# Shaping a minibinder against the Tf2-12 polyprotein

A helical phenylalanine, surrounded by tyrosines and leucines with charged residues at the margins, marks this site on the transposon Tf2-12 polyprotein of Ceratobasidium sp. AG-Ba.

Target sequence, possibly a single domain: MQPTVPAVWVKLTKPDKFDGKKDKSTMFKVAITQYLRTTYPGISDDDKIAFIILYLDGKALKWIEPHMEHDVLRQVVPWLPNINLFWAKFKKRFGEIDQATKALKKLKPLKQKSSVQDYVTEFQSLAAYVNYDDLALCNMFYKGLKDKIKMAMLSQMFDVKDNPTTGQMVVDRALLINQHLEQFSEQSIFKNKNTSLSSN

Starting binder, 74 residues: PRRPVNLTFALRAWRRLDEDGDDDVDALELILHLEELLQSGLISDDYDDEEEADANVSRALARFRRARAARRAQ

Computed backbone of the complex, before any changes:
């Protein structure tokens, strides 16, 4: 009588095949790992990797095919029989840049294009994911402002490099300056319309 | 430490099962059974051309399906 694999676990949904789309690579690894842990927790790395390869399609299959041929013929692919090294190579080819790195790539070139409010919103959403200290973020935020806002901050003797200055203080000051500039523009329009106010 | 199954052979067998509509088969079940059959000498994953490859795959799948049917009858 052949020993049966224990069916102590509920039957899991089979993993979806992976065709090389980078935004699906993390989900694929998670699904495979969970499935193998639950179904056959003690299998060898070779068997895990064979399973993974059977679920590769499209660009992912085309990526692994040359390495499969080399492994059979000459054993020149040392990462292929090691699950940890396999996943490292997989991540290098199909992994998304982590969220902090993605945010930093967008944050460094970020500049105010229109309103201060829009700039603040985008800057803060990206800054939440990066591991920079407050002083570095303050400097980056300030440098990305339009010159009009920067000049107004200077005229108020506001220095983003002062020791007690926080990122929130810089953001709040930029928003306040923008608000005041809008008020002055509205008042200037009203004054031009009423240039001959009566003397009383 | 048994010899791992030829990956190209396993892929050919897996694709054949998919074409035949055997969607109840677990890929790991296939891999493990192919390795048992290789270890016992009942099948070969070594071949010189496509015709021999197809014959070896067909022989392996016939044995796999027979063993699987017996296990499911338990």
């Amino acid at each position: 009588m052949q020993p049966t694999v224990p069916a102590v676990w509920v039957k899991l949904t089979k993993p979806d095949k992976f065709d090389g789309k980078k935004d699906k690579s993390t989900m694929f690894k998670v699904a495979i790992t969970q499935y193998l842990r639950t179904t056959y927790p003690g299998i060898s790395d070779d068997d895990k990797i064979a399973f993974i390869i059977l679920y590769l399609d499209g660009k992912a299959l085309k990526w692994i095919e040359p390495h499969m041929e080399h492994d059979v013929l000459r054993q020149v692919v040392p990462w292929l029989p090691n699950i940890n090294l396999f996943w490292a190579k997989f991540k290098k080819r199909f992994g998304e840049i982590d969220q902090a790195t993605k945010a930093l790539k967008k944050l460094k070139p970020l500049k105010q294009k229109s309103s201060v409010q829009d700039y603040v919103t985008e800057f803060q959403s990206l800054a939440a994911y990066v591991n920079y200290d407050d002083l570095a973020l303050c400097n980056m935020f300030y440098k990305g402002l339009k010159d009009k806002i920067k000049m107004a901050m200077l005229s108020q003797m506001f220095d983003v490099k002062d020791n007690p200055t926080t990122g929130q203080m810089v953001v709040d000051r930029a928003l306040l300056i923008n608000q005041h500039l809008e008020q002055f523009s509205e008042q200037s329009i009203f004054k031009n319309k009423n240039t001959s106010l009566s003397s009383n | 430490p048994r010899r791992p199954v030829n990956l190209t052979f396993a892929l050919r067998a897996w694709r054949r099962l998919d074409e035949d509509g055997d969607d109840d088969v677990d890929a790991l079940e296939l891999i493990l059974h192919l390795e048992e059959l290789l270890q016992s000498g009942l099948i070969s994953d070594d071949y010189d051309d496509e015709e021999e490859a197809d014959a070896n795959v067909s022989r392996a799948l016939a044995r796999f399906r027979r063993a699987r049917a017996a296990r499911r009858a338990q």

Every structure and outcome here is computed, not measured. Each round mutates the incumbent, the best design so far. Mutated residues are always the binder's.

## Round 1

What happens with valine in place of Leu28 and phenylalanine in place of Leu32, both in helix 2?

The variant ranks worse. Leu28 packs against the target's Tyr40, Ile43 and Phe51, while Leu32 only grazes its Asp47. The variant has no reliable placement, perhaps because valine is too short or phenylalanine too bulky.

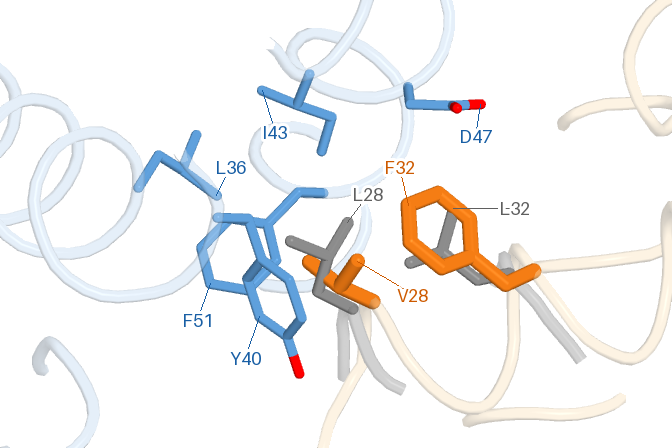
Valine in place of Leu28 and phenylalanine in place of Leu32 near target Tyr40 and Phe51, with old side chains gray, new ones orange and target residues blue. Only one of the repeated predictions is pictured each time, with dashes for its possible hydrogen bonds; the description keeps to bonds found in a majority of the models.

## Round 2

How about arginine in place of Leu11, glutamine in place of Glu35 and asparagine in place of Gln74?

The predicted effect is negative. In helix 1, Arg11 keeps leucine's contact with target Leu54 and adds Leu61. Gln35 turns a like-charge encounter with target Asp47 into a hydrogen bond, and position 74 stays clear. These contacts look favorable, so the cost may be arginine's charge among hydrophobic neighbors.

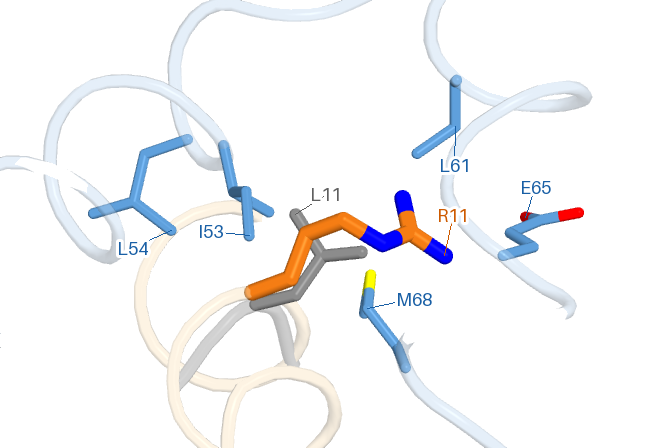
Arginine in place of Leu11, by target Leu54 and Leu61.

## Round 3

What follows from glycine in place of Pro1 and methionine in place of Leu28?

This is a better predicted binder and becomes the incumbent. Met28 retains the packing on target Tyr40, Ile43 and Phe51 and also reaches Asp47, while binder Asp26 gains a hydrogen bond and packing with Tyr40. Position 1 has no lasting contact either way, so methionine's flexible reach is the likelier, though unproven, explanation.

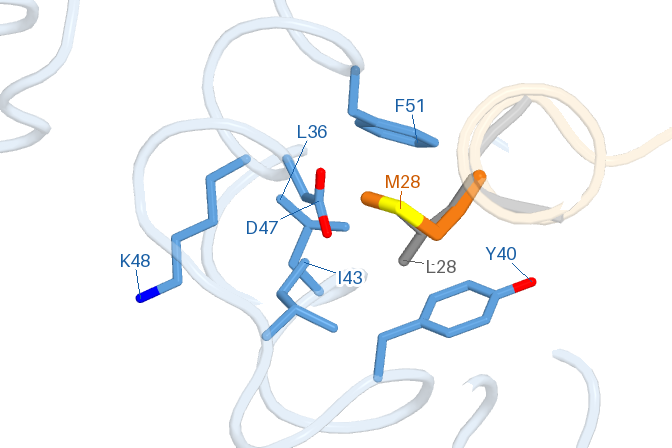
Methionine in place of Leu28, among target Tyr40, Ile43, Asp47 and Phe51.

## Round 4

How does the design fare with glutamate in place of both Asp18 and Leu37?

It ranks better, and both mutations carry forward. Glu18, in helix 1, preserves aspartate's salt bridge to target Lys17. Position 37 remains off the interface, and binder Trp14 stops packing on target Tyr55. The contacts do not account for the gain.

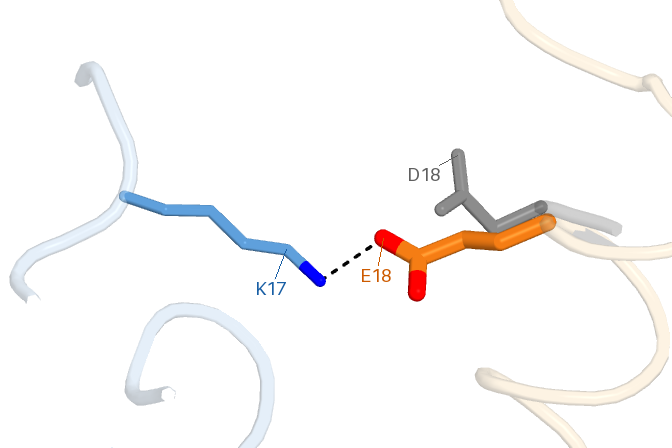
Glutamate in place of Asp18, beside target Lys17.

## Round 5

What about leucine in place of Glu18 and glycine in place of Leu32?

A large predicted loss follows, with no dependable pose. Leucine cannot form Glu18's salt bridge to target Lys17. Glycine removes a side chain that now packs on target Tyr40 and may also loosen helix 2.

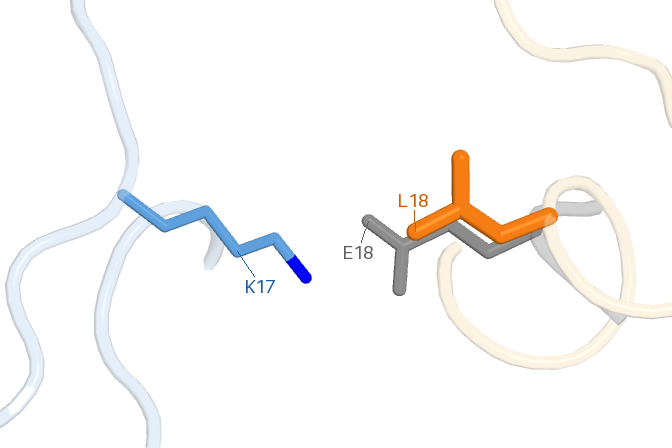
Leucine in place of Glu18 near target Lys17, overlaid on the incumbent's pose.

## Round 6

What comes of alanine in place of Arg2, phenylalanine in place of Asp26 and leucine in place of Glu35?

The design ranks far worse and cannot be placed confidently. In the incumbent, Arg2 bonds to target Ser44 and Asp47, and the loop residue Asp26 hydrogen-bonds to target Tyr35 and Tyr40. Neither new side chain can do likewise. Removing Glu35's charge beside target Asp47 evidently does not compensate.

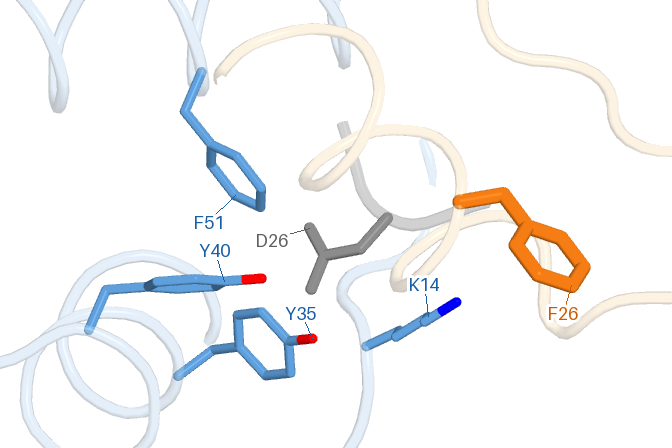
Phenylalanine in place of Asp26 near target Tyr35 and Tyr40, overlaid on the incumbent's pose.

## Round 7

What is the effect of leucine in place of Arg2 and glutamine in place of Arg15?

The ranking is essentially unchanged, and the incumbent stays. Leu2 gives up the hydrogen bond to target Ser44 and the salt bridge to Asp47, while position 15 brushes target Leu61 as before. Arg2's bonds thus seem dispensable, which shifts suspicion in round 6 toward the other mutations.

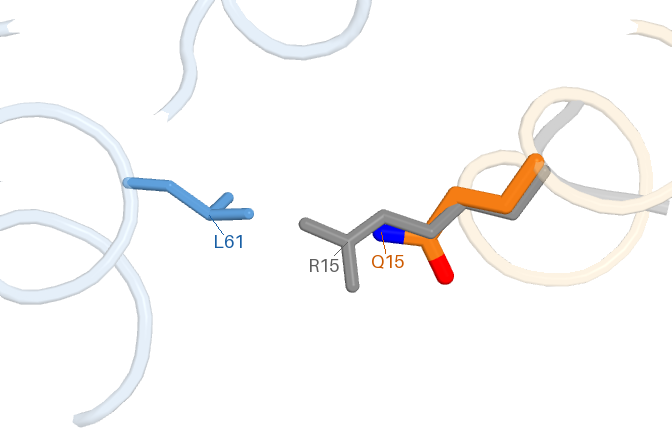
Glutamine in place of Arg15, near target Leu61.

## Round 8

And alanine in place of both Met28 and Leu32?

This is a far poorer predicted binder, with an uncertain pose. Met28 touches four target residues, Tyr40, Ile43, Asp47 and Phe51, and Leu32 also rests on Tyr40. Two methyl groups probably leave that surface uncovered.

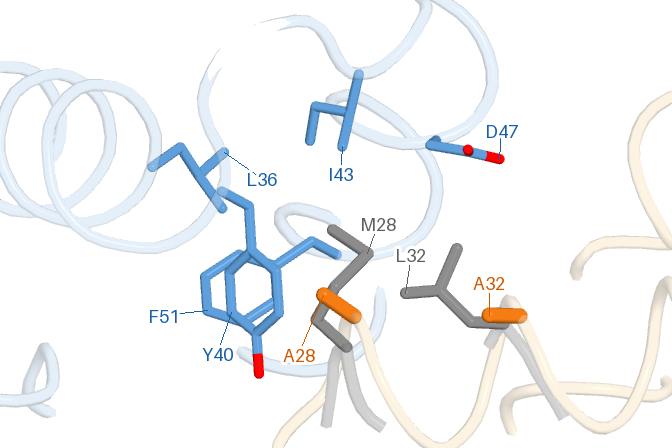
Alanine in place of Met28 and Leu32 near target Tyr40, Ile43 and Phe51, overlaid on the incumbent's pose.

## Round 9

What results from tyrosine in place of Arg15 and leucine in place of Asp26?

The predicted effect is strongly negative, and no trustworthy pose emerges. Arg15 only skims target Leu61, though a ring there could be awkward. Leucine resembles aspartate in shape but cannot accept hydrogen bonds from target Tyr35 and Tyr40, a plausible cause that also fits round 6.

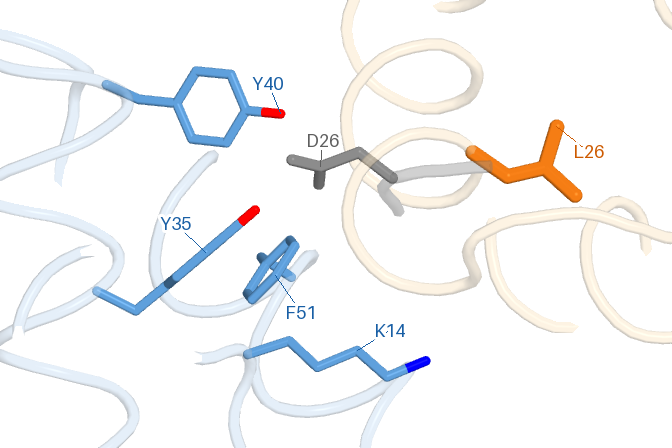
Leucine in place of Asp26, near target Tyr35 and Tyr40.

## Round 10

How do lysine in place of Glu18, aspartate in place of Leu32 and glutamate in place of Asp46 perform?

Together they rank far worse, without a credible placement. Lys18 would face target Lys17 with a like charge, and Asp32 puts a charge where leucine packs on target Tyr40. The binder's Asp46, a loop residue salt-bridged to target Arg74, also lengthens. Any of these could contribute.

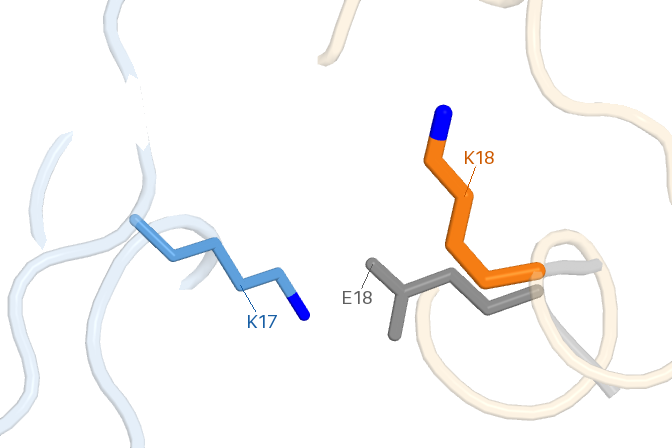
Lysine in place of Glu18 near target Lys17, overlaid on the incumbent's pose.

## Round 11

What happens with tryptophan in place of Leu11, tyrosine in place of Ala27 and leucine in place of Glu29?

The predicted loss is large, and the pose is unreliable. Leu11 lies against target Leu54 and Met68, and Ala27, early in helix 2, nestles against target Phe51, Leu54 and Tyr55. Large rings may overfill both spaces. Glu29 has only a glancing contact with target Tyr40.

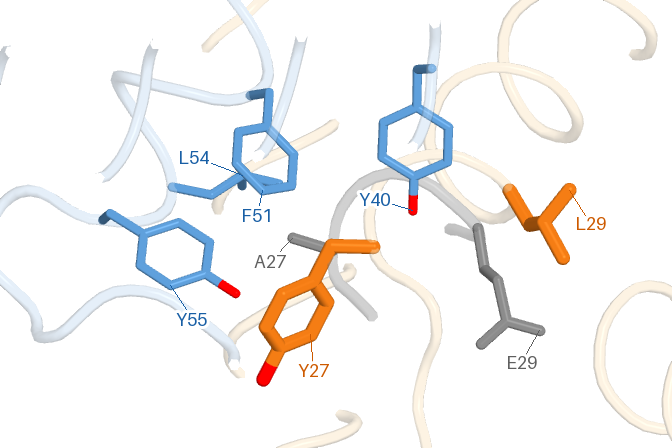
Tyrosine in place of Ala27 and leucine in place of Glu29, near target Tyr40, Phe51, Leu54 and Tyr55.

## Round 12

What about glutamate in place of Asp24, serine in place of Ala27 and arginine in place of Met28?

The variant is a much poorer predicted binder, lacking a settled pose. Asp24 hardly touches target Lys14, but Ala27 and Met28 both pack on target Phe51. A hydroxyl and a positive charge probably suit that hydrophobic patch badly.

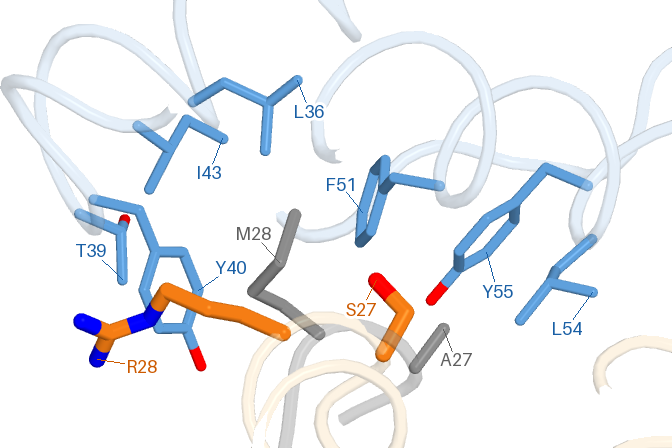
Arginine in place of Met28 and serine in place of Ala27 near target Tyr40, Phe51 and Leu54, overlaid on the incumbent's pose.

## Round 13

What follows from histidine in place of Arg2, leucine in place of Ala10 and valine in place of Ala27?

The design ranks far worse. His2 loses arginine's bonds, while Leu10 packs on target Ala50 and Leu54, which alanine scarcely reaches. Val27 keeps alanine's partners, yet binder Leu11 and Trp14 lose their packing and hydrogen bond, respectively, to target Leu54, and Asp26 loses its bond to target Tyr35. One of the larger side chains may be wedging the surfaces apart.

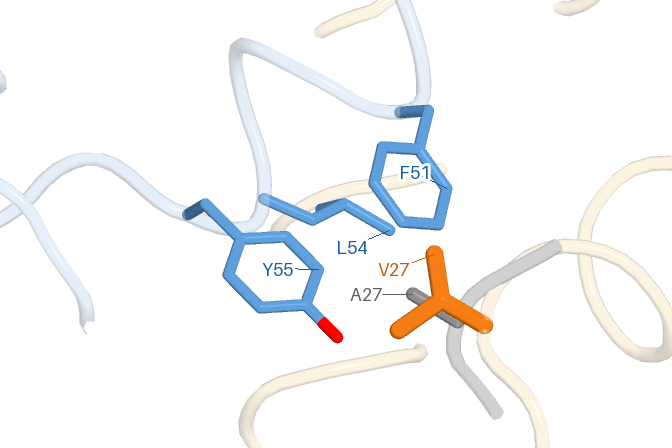
Valine in place of Ala27, against target Phe51, Leu54 and Tyr55.

## Round 14

How do proline in place of Ala27 and valine in place of Ile31 fare?

They bring a large predicted loss. Pro27 still meets target Phe51, Leu54 and Tyr55. Ile31 spans target Ala50, Phe51 and Leu54, but the shorter valine reaches only Ala50. That lost packing is a likely cause, although proline may also alter the start of helix 2.

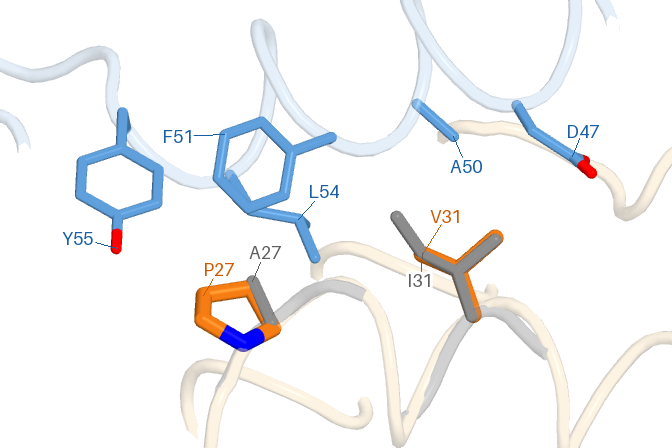
Proline in place of Ala27 and valine in place of Ile31, near target Ala50, Phe51 and Leu54.

## Round 15

What comes of leucine in place of Ala10, threonine in place of Glu35 and valine in place of Leu38?

The predicted effect is positive, making this the incumbent. Leu10 again packs on target Ala50 and Leu54, and Thr35 removes a negative charge beside target Asp47. Binder Ile31 gains contact with Asp47, Ala27 loses target Tyr55, and position 38 stays clear. Added packing and reduced repulsion may both help. Since Leu10 is tolerated here, Val27 becomes the main suspect in round 13.

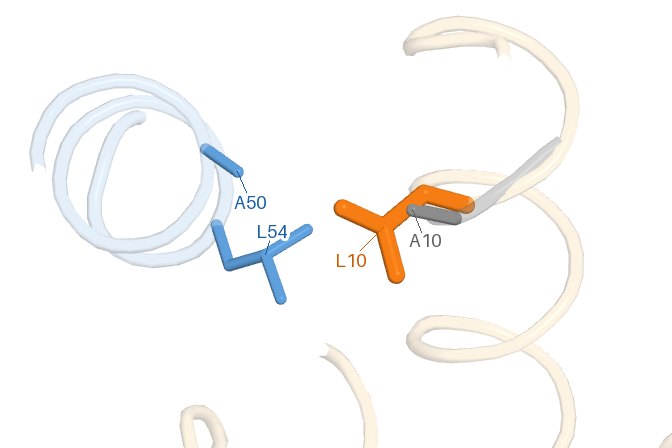
Leucine in place of Ala10, by target Ala50 and Leu54.

## Round 16

What happens with tyrosine in place of both Leu7 and Asp26, and tryptophan in place of Leu10?

The variant ranks far worse, with no convincing pose. Leu7 fits against target Ala50, Ile53, Met68 and Leu80, and Leu10 against Ala50 and Leu54, so aromatic rings may crowd helix 1's face. Tyr26 also replaces the compact carboxylate that bonds to target Tyr35 and Tyr40.

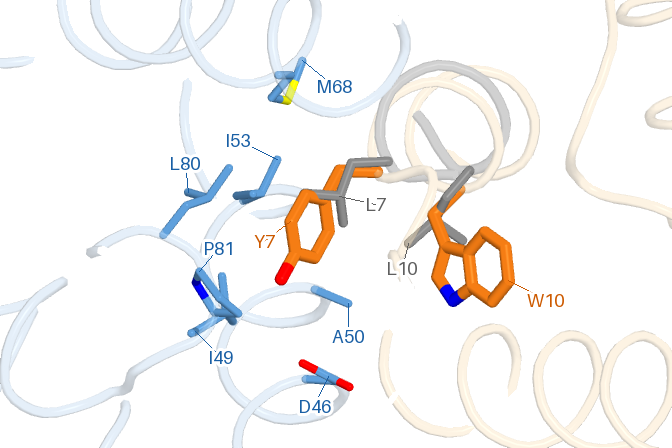
Tyrosine in place of Leu7 and tryptophan in place of Leu10, near target Ala50, Ile53, Met68 and Leu80.

## What this target wants

The best design comes from round 15 and carries Gly1, Leu10, Glu18, Met28, Thr35, Glu37 and Val38. It ranks far better than the start, with a confidently predicted interface.

Final binder: GRRPVNLTFLLRAWRRLEEDGDDDVDAMELILHLTEEVQSGLISDDYDDEEEADANVSRALARFRRARAARRAQ

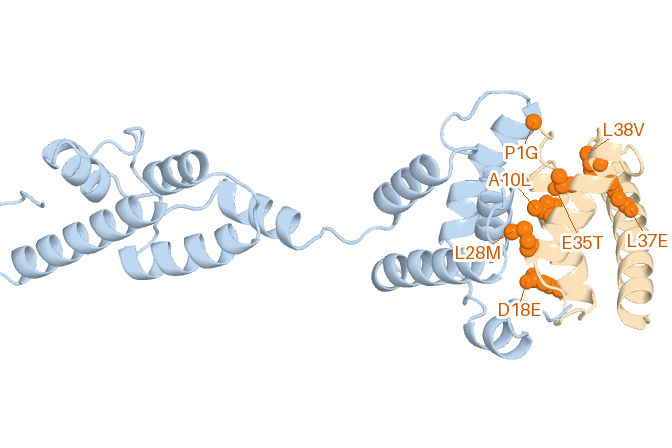
The final complex, with the target pale blue, the binder pale orange and side chains that differ from the start as orange spheres.

The predictions favor a close hydrophobic fit around target Ala50, Phe51 and Leu54. The binder's helix 1 supplies leucines at 7, 10 and 11, plus Trp14, which hydrogen-bonds to the backbone of target Leu54. Helix 2 supplies a small Ala27, a long, nonpolar Met28 and Ile31, with Leu32 best left alone.

At the rim, the predictions favor binder Asp26 for target Tyr35 and Tyr40, an acidic residue at 18 for target Lys17, and possibly a neutral one at 35 beside target Asp47. They disfavor aromatic rings at 7, 10, 11, 26 or 27, any replacement tried for Ala27, shorter side chains at 28 or 31, and charges on the hydrophobic face. Because the mutations always come in groups, each single-position preference remains an inference.